# A nanobody against a C2 NT-type domain

The starting design is a nanobody that sits across a loop and neighbouring strands of its target, a C2 NT-type domain-containing protein from commelinids. All structures and binding outcomes here are computed estimates, and none has been measured.

Target: MFKATRWRSGKNRNKAVFKLQFQVTQVPQQEWETMMVVLVPVEAGRATVRSERVPVIDGMCQWANPIYETVKLIYDAKAGKINGKVYQVTVWASGSTKAGVLGEVNVNLAEYAEVFKPSTVVLPLKGNAGALLHVTIQRMQADGEGREANEMEIPLKNHDGKH

Starting binder: EVQLVESGGGLVQAGGSLGLSCSASGLIFGEYSMGWYRQAPGKQREFVARILTDGSAYYADTVKGRFTISRDNAKNTVYLQMNSLKPEDTAVYYCSSLSFGGESYWGQGTLVTVSS

Predicted starting complex, target first:
Amino acid sequence: MFKATRWRSGKNRNKAVFKLQFQVTQVPQQEWETMMVVLVPVEAGRATVRSERVPVIDGMCQWANPIYETVKLIYDAKAGKINGKVYQVTVWASGSTKAGVLGEVNVNLAEYAEVFKPSTVVLPLKGNAGALLHVTIQRMQADGEGREANEMEIPLKNHDGKH
Amino acid sequence: EVQLVESGGGLVQAGGSLGLSCSASGLIFGEYSMGWYRQAPGKQREFVARILTDGSAYYADTVKGRFTISRDNAKNTVYLQMNSLKPEDTAVYYCSSLSFGGESYWGQGTLVTVSS
Repeated sequence: MFKATRWRSGKNRNKAVFKLQFQVTQVPQQEWETMMVVLVPVEAGRATVRSERVPVIDGMCQWANPIYETVKLIYDAKAGKINGKVYQVTVWASGSTKAGVLGEVNVNLAEYAEVFKPSTVVLPLKGNAGALLHVTIQRMQADGEGREANEMEIPLKNHDGKH
Repeated sequence: EVQLVESGGGLVQAGGSLGLSCSASGLIFGEYSMGWYRQAPGKQREFVARILTDGSAYYADTVKGRFTISRDNAKNTVYLQMNSLKPEDTAVYYCSSLSFGGESYWGQGTLVTVSS
């Protein structure tokens, strides 16, 4: 029986996976029909994730599918803190007569490095009066982090996936 | 078709200053975030600065306090003012835009050389 890899040679232990869930509320009365969330690490030249498009219902959008973002958290000993991992979060809106950016905010995932329970923040969308982005953020625990879950340590040559 | 054209690169001594500009065409400029990236020979392209549609600016740690990004929506132009230049700032500087839907557009780049 293949046990979960007790040893994960080559894995980057600085990697953190964040579960993100989005909602927009207080959408202004306009001809908006659907919305999509786009995530861009501020340091990247392109989006890493685009959500599905969801309808606007009663001034609200709810994205049922969570987004998982993997970041490398680097401790800066000189600054005594983890380096920032800032994401530009853009809400793109489409309607019958127009499309464009409803608004943007930034979220620093490094601030949630020790947040293993869901935490919701409510952020005004810049560029739109009144609309609010709700972001639920949770760092996922890595398998085997800080404990061995009854997995055998076998001198395994199992570096290749069984596909 | 989107075109981004950088200008203003050149040779400058350490401690000096240089201003870059990037002219954009083929897009509704005020609806896009704009960015500057750089690539030194043999190195990966790295982030320098980004300016959002509302004028909010973000910088790489290595350039904070020395570089300033700005935009002029009437001229469809983004700028990068670089002060207190160091030899480590030597690179090809690229202008970038983020399209509707998340696609990136890139310029051809302008070379900045900082001599010690």

Numbering runs sequentially along each chain, without an antibody scheme. Binder framework residues Y37, F47 and W106 meet the target's V42–A47 loop. CDR2 reaches target Q88, N106 and K126, while CDR3 lies against target V40, R50 and W92. Each variant carries replacements in the binder and is compared with the parent, the best design so far.

## CDR2 and CDR3 around the target loop

Q: Binder T53 grazes target E104, while Y58 rests on target V42 and hydrogen-bonds to N106. What does T53D/Y58D do?

A: It ranks worse, with no reliable pose. Losing the ring or placing an acid near target E104 may be responsible.

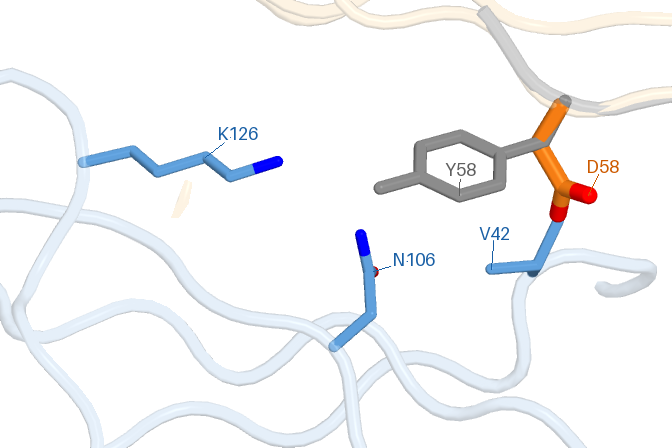
Y58D overlaid on the parent's pose near target V42, N106 and K126, with the old side chain gray, the new orange and the target blue. Dashes in these pictures mark polar contacts in a single prediction; the text counts only contacts that most of the models share.

Q: Binder L98 lies against target V40, and E103 just reaches target R50. How does L98T/E103D fare?

A: It ranks far better and becomes the parent. T98 nestles against target G45 and hydrogen-bonds to its backbone, while D103 forms a salt bridge with target R50. Both shorter side chains plausibly suit these polar partners, though their contributions cannot be separated.

Elsewhere, binder Y37 gains a hydrogen bond to the target's E43 backbone, and D54 a salt bridge with target K126. Binder F47 loses its contact with target V42, and S104 its bond to target G45.

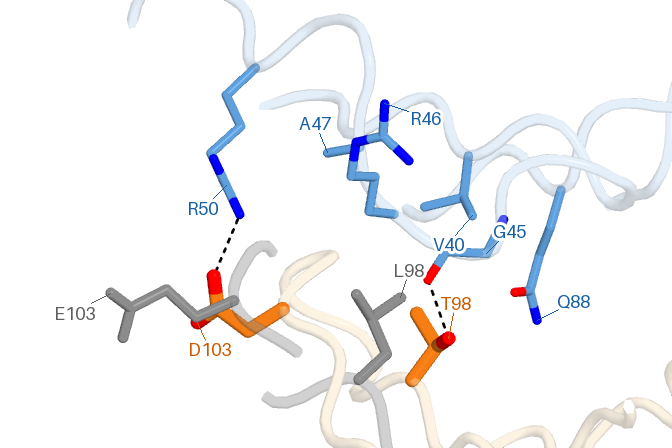
L98T/E103D beside target V40, G45 and R50.

Q: Binder R50 bonds to the target's V42 backbone, and F100 covers target T90, W92 and V101. The binder's G101 and G102 backbones bond to target R50 and A47, respectively. What follows from R50M/F100Y/G101V/G102K?

A: The variant scores far below the parent. With no dependable pose, contacts cannot single out a cause.

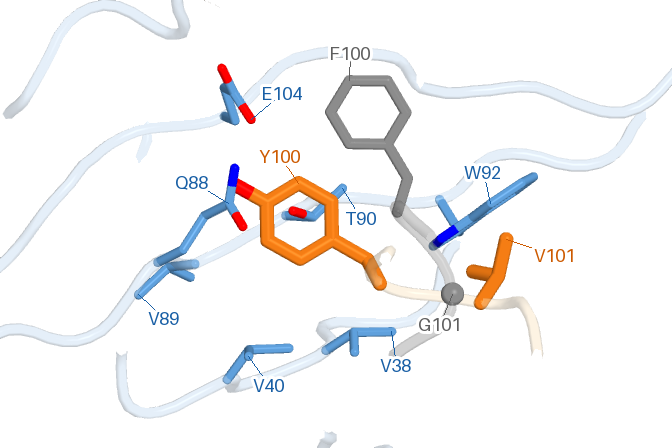
F100Y/G101V overlaid near target V38, T90 and W92.

Q: What if only those glycines, bonded to target R50 and A47, change through G101F/G102W?

A: This is predicted to destabilize the complex greatly, and the pose is uncertain. One or both rings may crowd the turn or restrict its backbone.

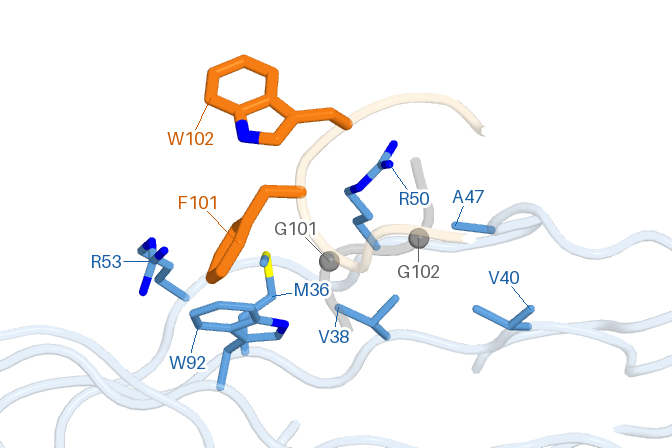
G101F/G102W overlaid near target A47, R50 and W92.

Q: Binder L52 brushes target Q88, D54 pairs with target K126, Y58 contacts target V42, V86 and N106, and T98 bonds to target G45. Where does L52S/D54T/Y58W/T98W rank?

A: Far worse, without a clear placement. Tryptophan may be too large for the space T98 occupies, and the charge at binder 54 is also gone.

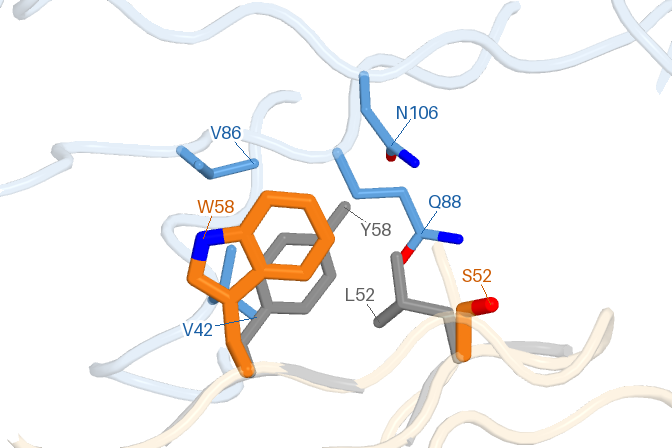
L52S/Y58W overlaid near target V42, V86, Q88 and N106.

Q: Binder S56 skims target N106, to which Y58 bonds; T98 holds target G45, and F100 leans on target W92. What comes of S56E/Y58F/T98V/F100T?

A: It scores far below the parent and has no trustworthy pose. Valine resembles threonine in shape but lacks its hydroxyl, so losing the bond to target G45 is one possible cause.

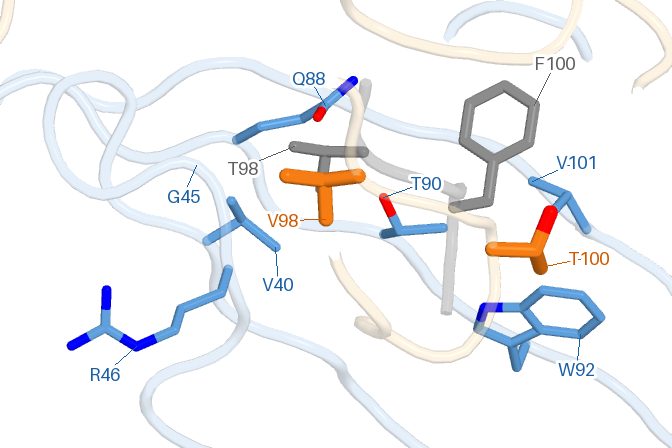
T98V/F100T overlaid near target G45, T90 and W92.

Q: Binder D54 sits near target E104 and pairs with K126, while T98 bonds to target G45. How does D54N/T98H compare?

A: It ranks far worse, its placement unresolved. Asparagine cannot form the salt bridge, and histidine may fit poorly against the loop.

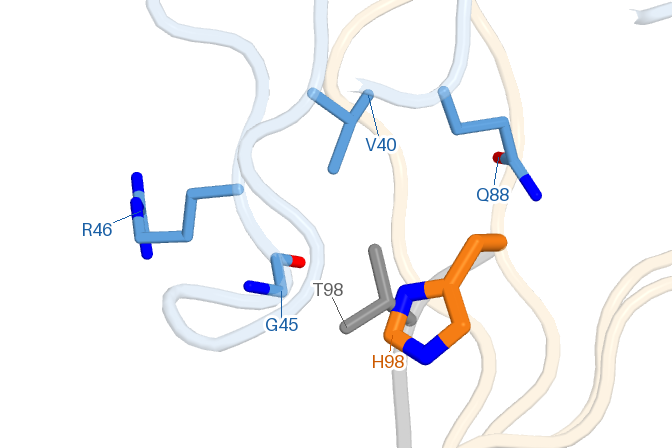
T98H beside target V40, G45 and R46.

Q: Binder R50, T98, G101 and G102 hydrogen-bond to target V42, G45, R50 and A47, respectively. What does R50Y/T98V/G101S/G102R do?

A: It is predicted to destabilize the complex severely. No reliable pose emerges, perhaps because several bonds to the loop are disturbed together.

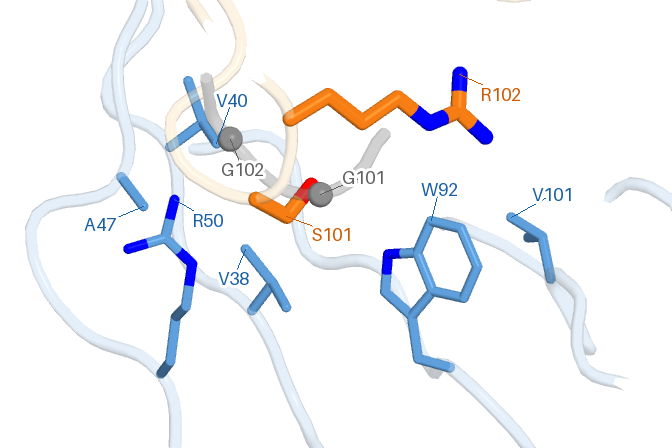
G101S/G102R overlaid near target A47, R50 and W92.

Q: With binder R50 bonded to target V42 and G101 to target R50, what is the effect of R50F/G101E?

A: The variant ranks far worse, and its contacts are uncertain. Phenylalanine cannot donate arginine's side-chain hydrogen bond, though the new acid may also matter.

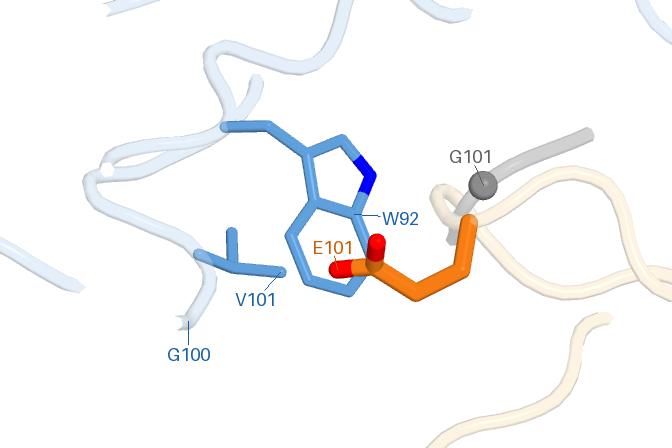
G101E overlaid near target W92, G100 and V101.

## The strand face and target K126

Q: Binder I28 has no steady contact, D54 pairs with target K126, Y58 bonds to target N106, and F100 covers target T90, W92 and V101. What about I28T/D54S/Y58F/F100T?

A: The modelled interface deteriorates sharply. T100 keeps the same neighbours and T28 still has none, but S54 loses the salt bridge, and F58 touches target V86 and N106 without a hydrogen bond. Losing both polar links together probably hurts.

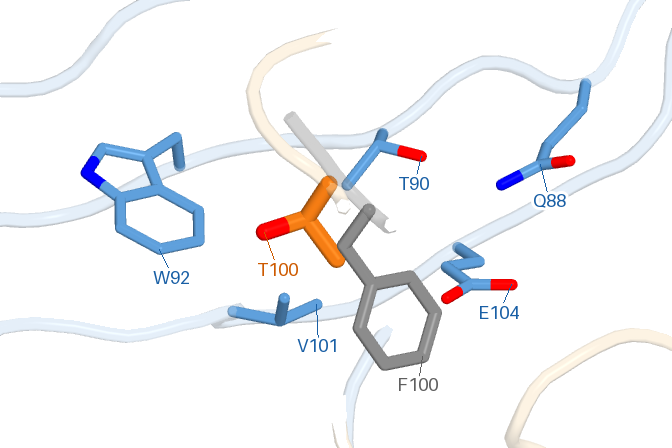
F100T beside target T90, W92 and V101.

Q: Binder R50 holds the target's V42 backbone, and D54 lies by target E104 and K126. How does R50M/D54E fare?

A: It scores far below the parent, with no settled pose. Methionine gives up arginine's hydrogen bond, and the longer acid may be misplaced despite keeping its charge.

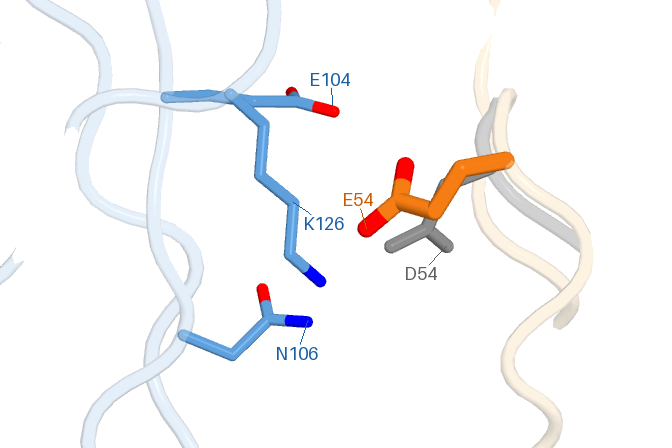
D54E overlaid near target E104, N106 and K126.

Q: Binder R50 and Y58 both press on target V42, L52 grazes it, and S104 skims target G45 and R46. What follows from R50L/L52I/Y58D/S104I?

A: A large destabilization of the complex is predicted. The pose is unreliable, but removing both arginine and ring from around target V42 is a plausible cause.

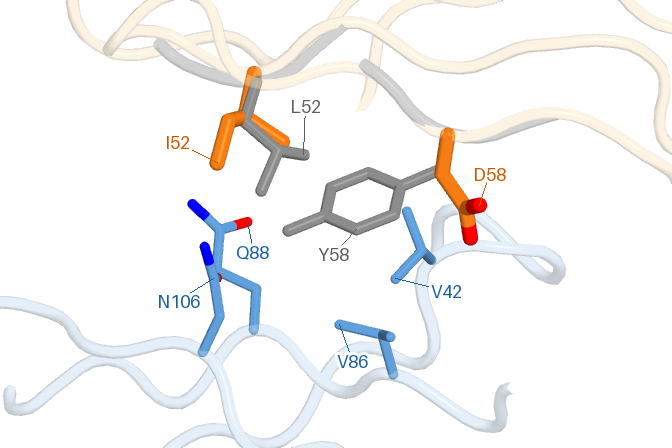
L52I/Y58D overlaid near target V42, V86 and Q88.

Q: Binder S33 lightly touches target Q88, and L52 brushes target V42, Q88 and N106. Where does S33T/L52Q rank?

A: Far worse, with no dependable placement. Such light contacts do not explain so large a change.

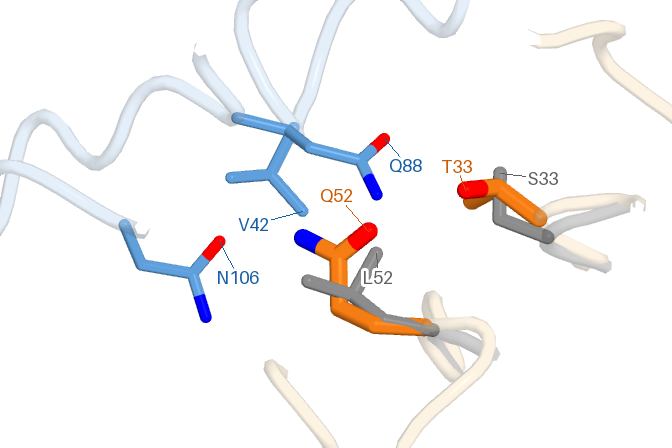
S33T/L52Q overlaid near target V42, Q88 and N106.

## Target W92, N106 and the loop's flanks

Q: Binder G101 bonds through its backbone to target R50, while S104 just reaches target G45 and R46. What does G101L/S104Q do?

A: The modelled interface improves, and this becomes the parent. L101 keeps the backbone bond and adds contact with target W92. Q104 hydrogen-bonds to the backbone of target A44 and G45 and lies along G45 and R46. Nonpolar contact, longer polar reach or both may account for the gain.

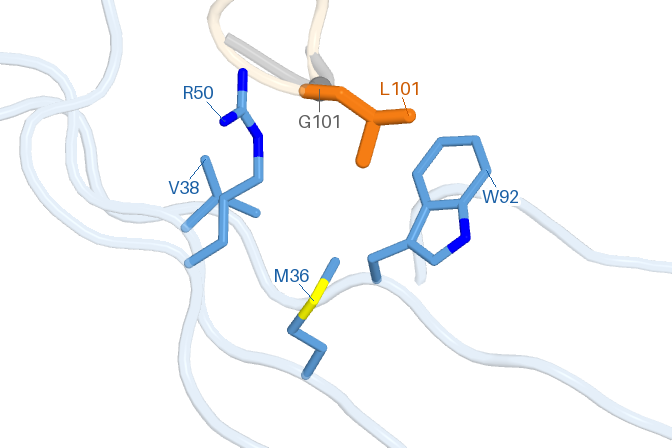
G101L beside target M36, V38, R50 and W92.

Q: Binder S56 now grazes target K126, A57 has no steady partner, Y58 contacts target V42, V86 and N106, and F100 rests on target T90 and V101. How does S56E/A57T/Y58F/F100T compare?

A: It scores above the parent and takes its place. E56 hydrogen-bonds to target N106 and forms a salt bridge with K126. F58 stays on target V42 and V86, T100 meets target W92 and V101, and T57 makes no steady contact.

E56 seems to supply the bond lost with tyrosine's hydroxyl. Three of these replacements also appear in the far worse S56E/Y58F/T98V/F100T. That casts suspicion on T98V, although the parent and position 57 differ too.

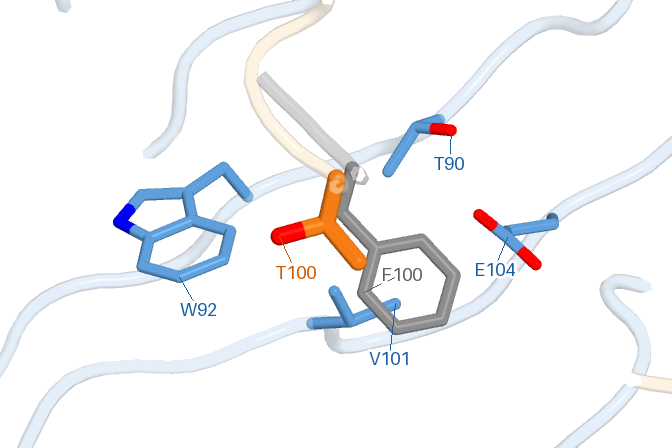
F100T beside target T90, W92, V101 and E104.

Q: Binder T53 brushes target E104, and G102 bonds backbone to backbone with target A47. What comes of T53S/G102Y?

A: It ranks far worse and lacks a reliable pose. Every variant replacing G102 fares similarly, suggesting that this spot needs glycine's small size or flexibility, though none changes it alone.

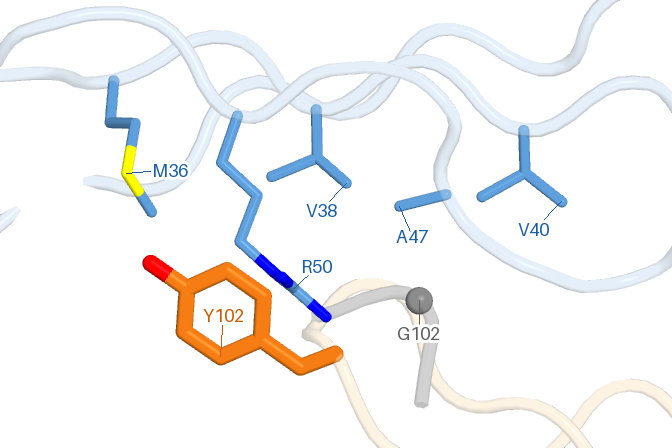
G102Y overlaid near target V40, A47 and R50.

Q: Binder R50 bonds to the target's V42 backbone, and F58 rests on target V42 and V86. What is the effect of R50L/F58W?

A: It is predicted to destabilize the complex greatly, leaving the pose uncertain. Leucine cannot make arginine's bond, and tryptophan may overfill the valine patch.

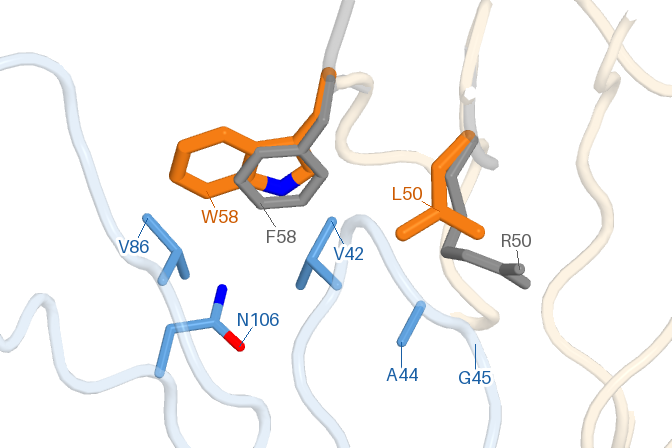
R50L/F58W overlaid near target V42, A44 and V86.

## The whole interface

The best design carries S56E/A57T/Y58F/L98T/F100T/G101L/E103D/S104Q. It ranks far better than the start, and its interface is predicted with confidence.

Final binder: EVQLVESGGGLVQAGGSLGLSCSASGLIFGEYSMGWYRQAPGKQREFVARILTDGETFYADTVKGRFTISRDNAKNTVYLQMNSLKPEDTAVYYCSSTSTLGDQYWGQGTLVTVSS

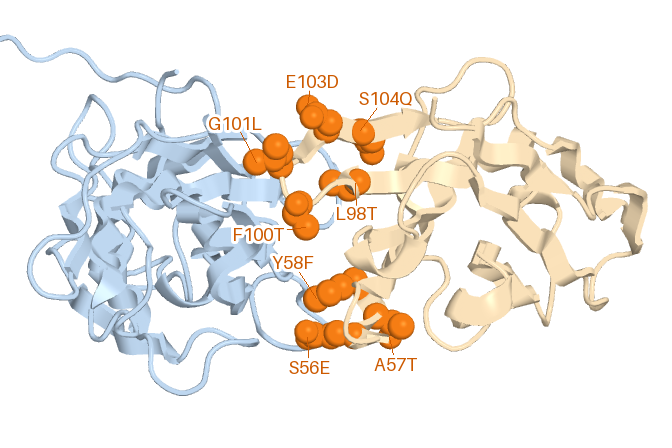
The final complex, with the target pale blue, the binder pale orange and side chains that differ from the start as orange spheres.

The predictions favor a binder that hydrogen-bonds to the backbone of the target's V42–A47 loop, through the polar side chains of Y37, R50, T98 and Q104 and the backbone of G102. Acids flank this grip: binder D54 and E56 pair with target K126, and D103 with target R50. Nonpolar contact comes from a ring at binder 58 on target V42 and V86, leucine at 52 on target Q88, and leucine at 101 on target W92. In this setting, threonine suffices at binder 100.

The predictions disfavor variants that replace binder R50, L52, D54, T98 or G102, or put aspartate or tryptophan at 58. Because these replacements always come with others, each caution remains an inference.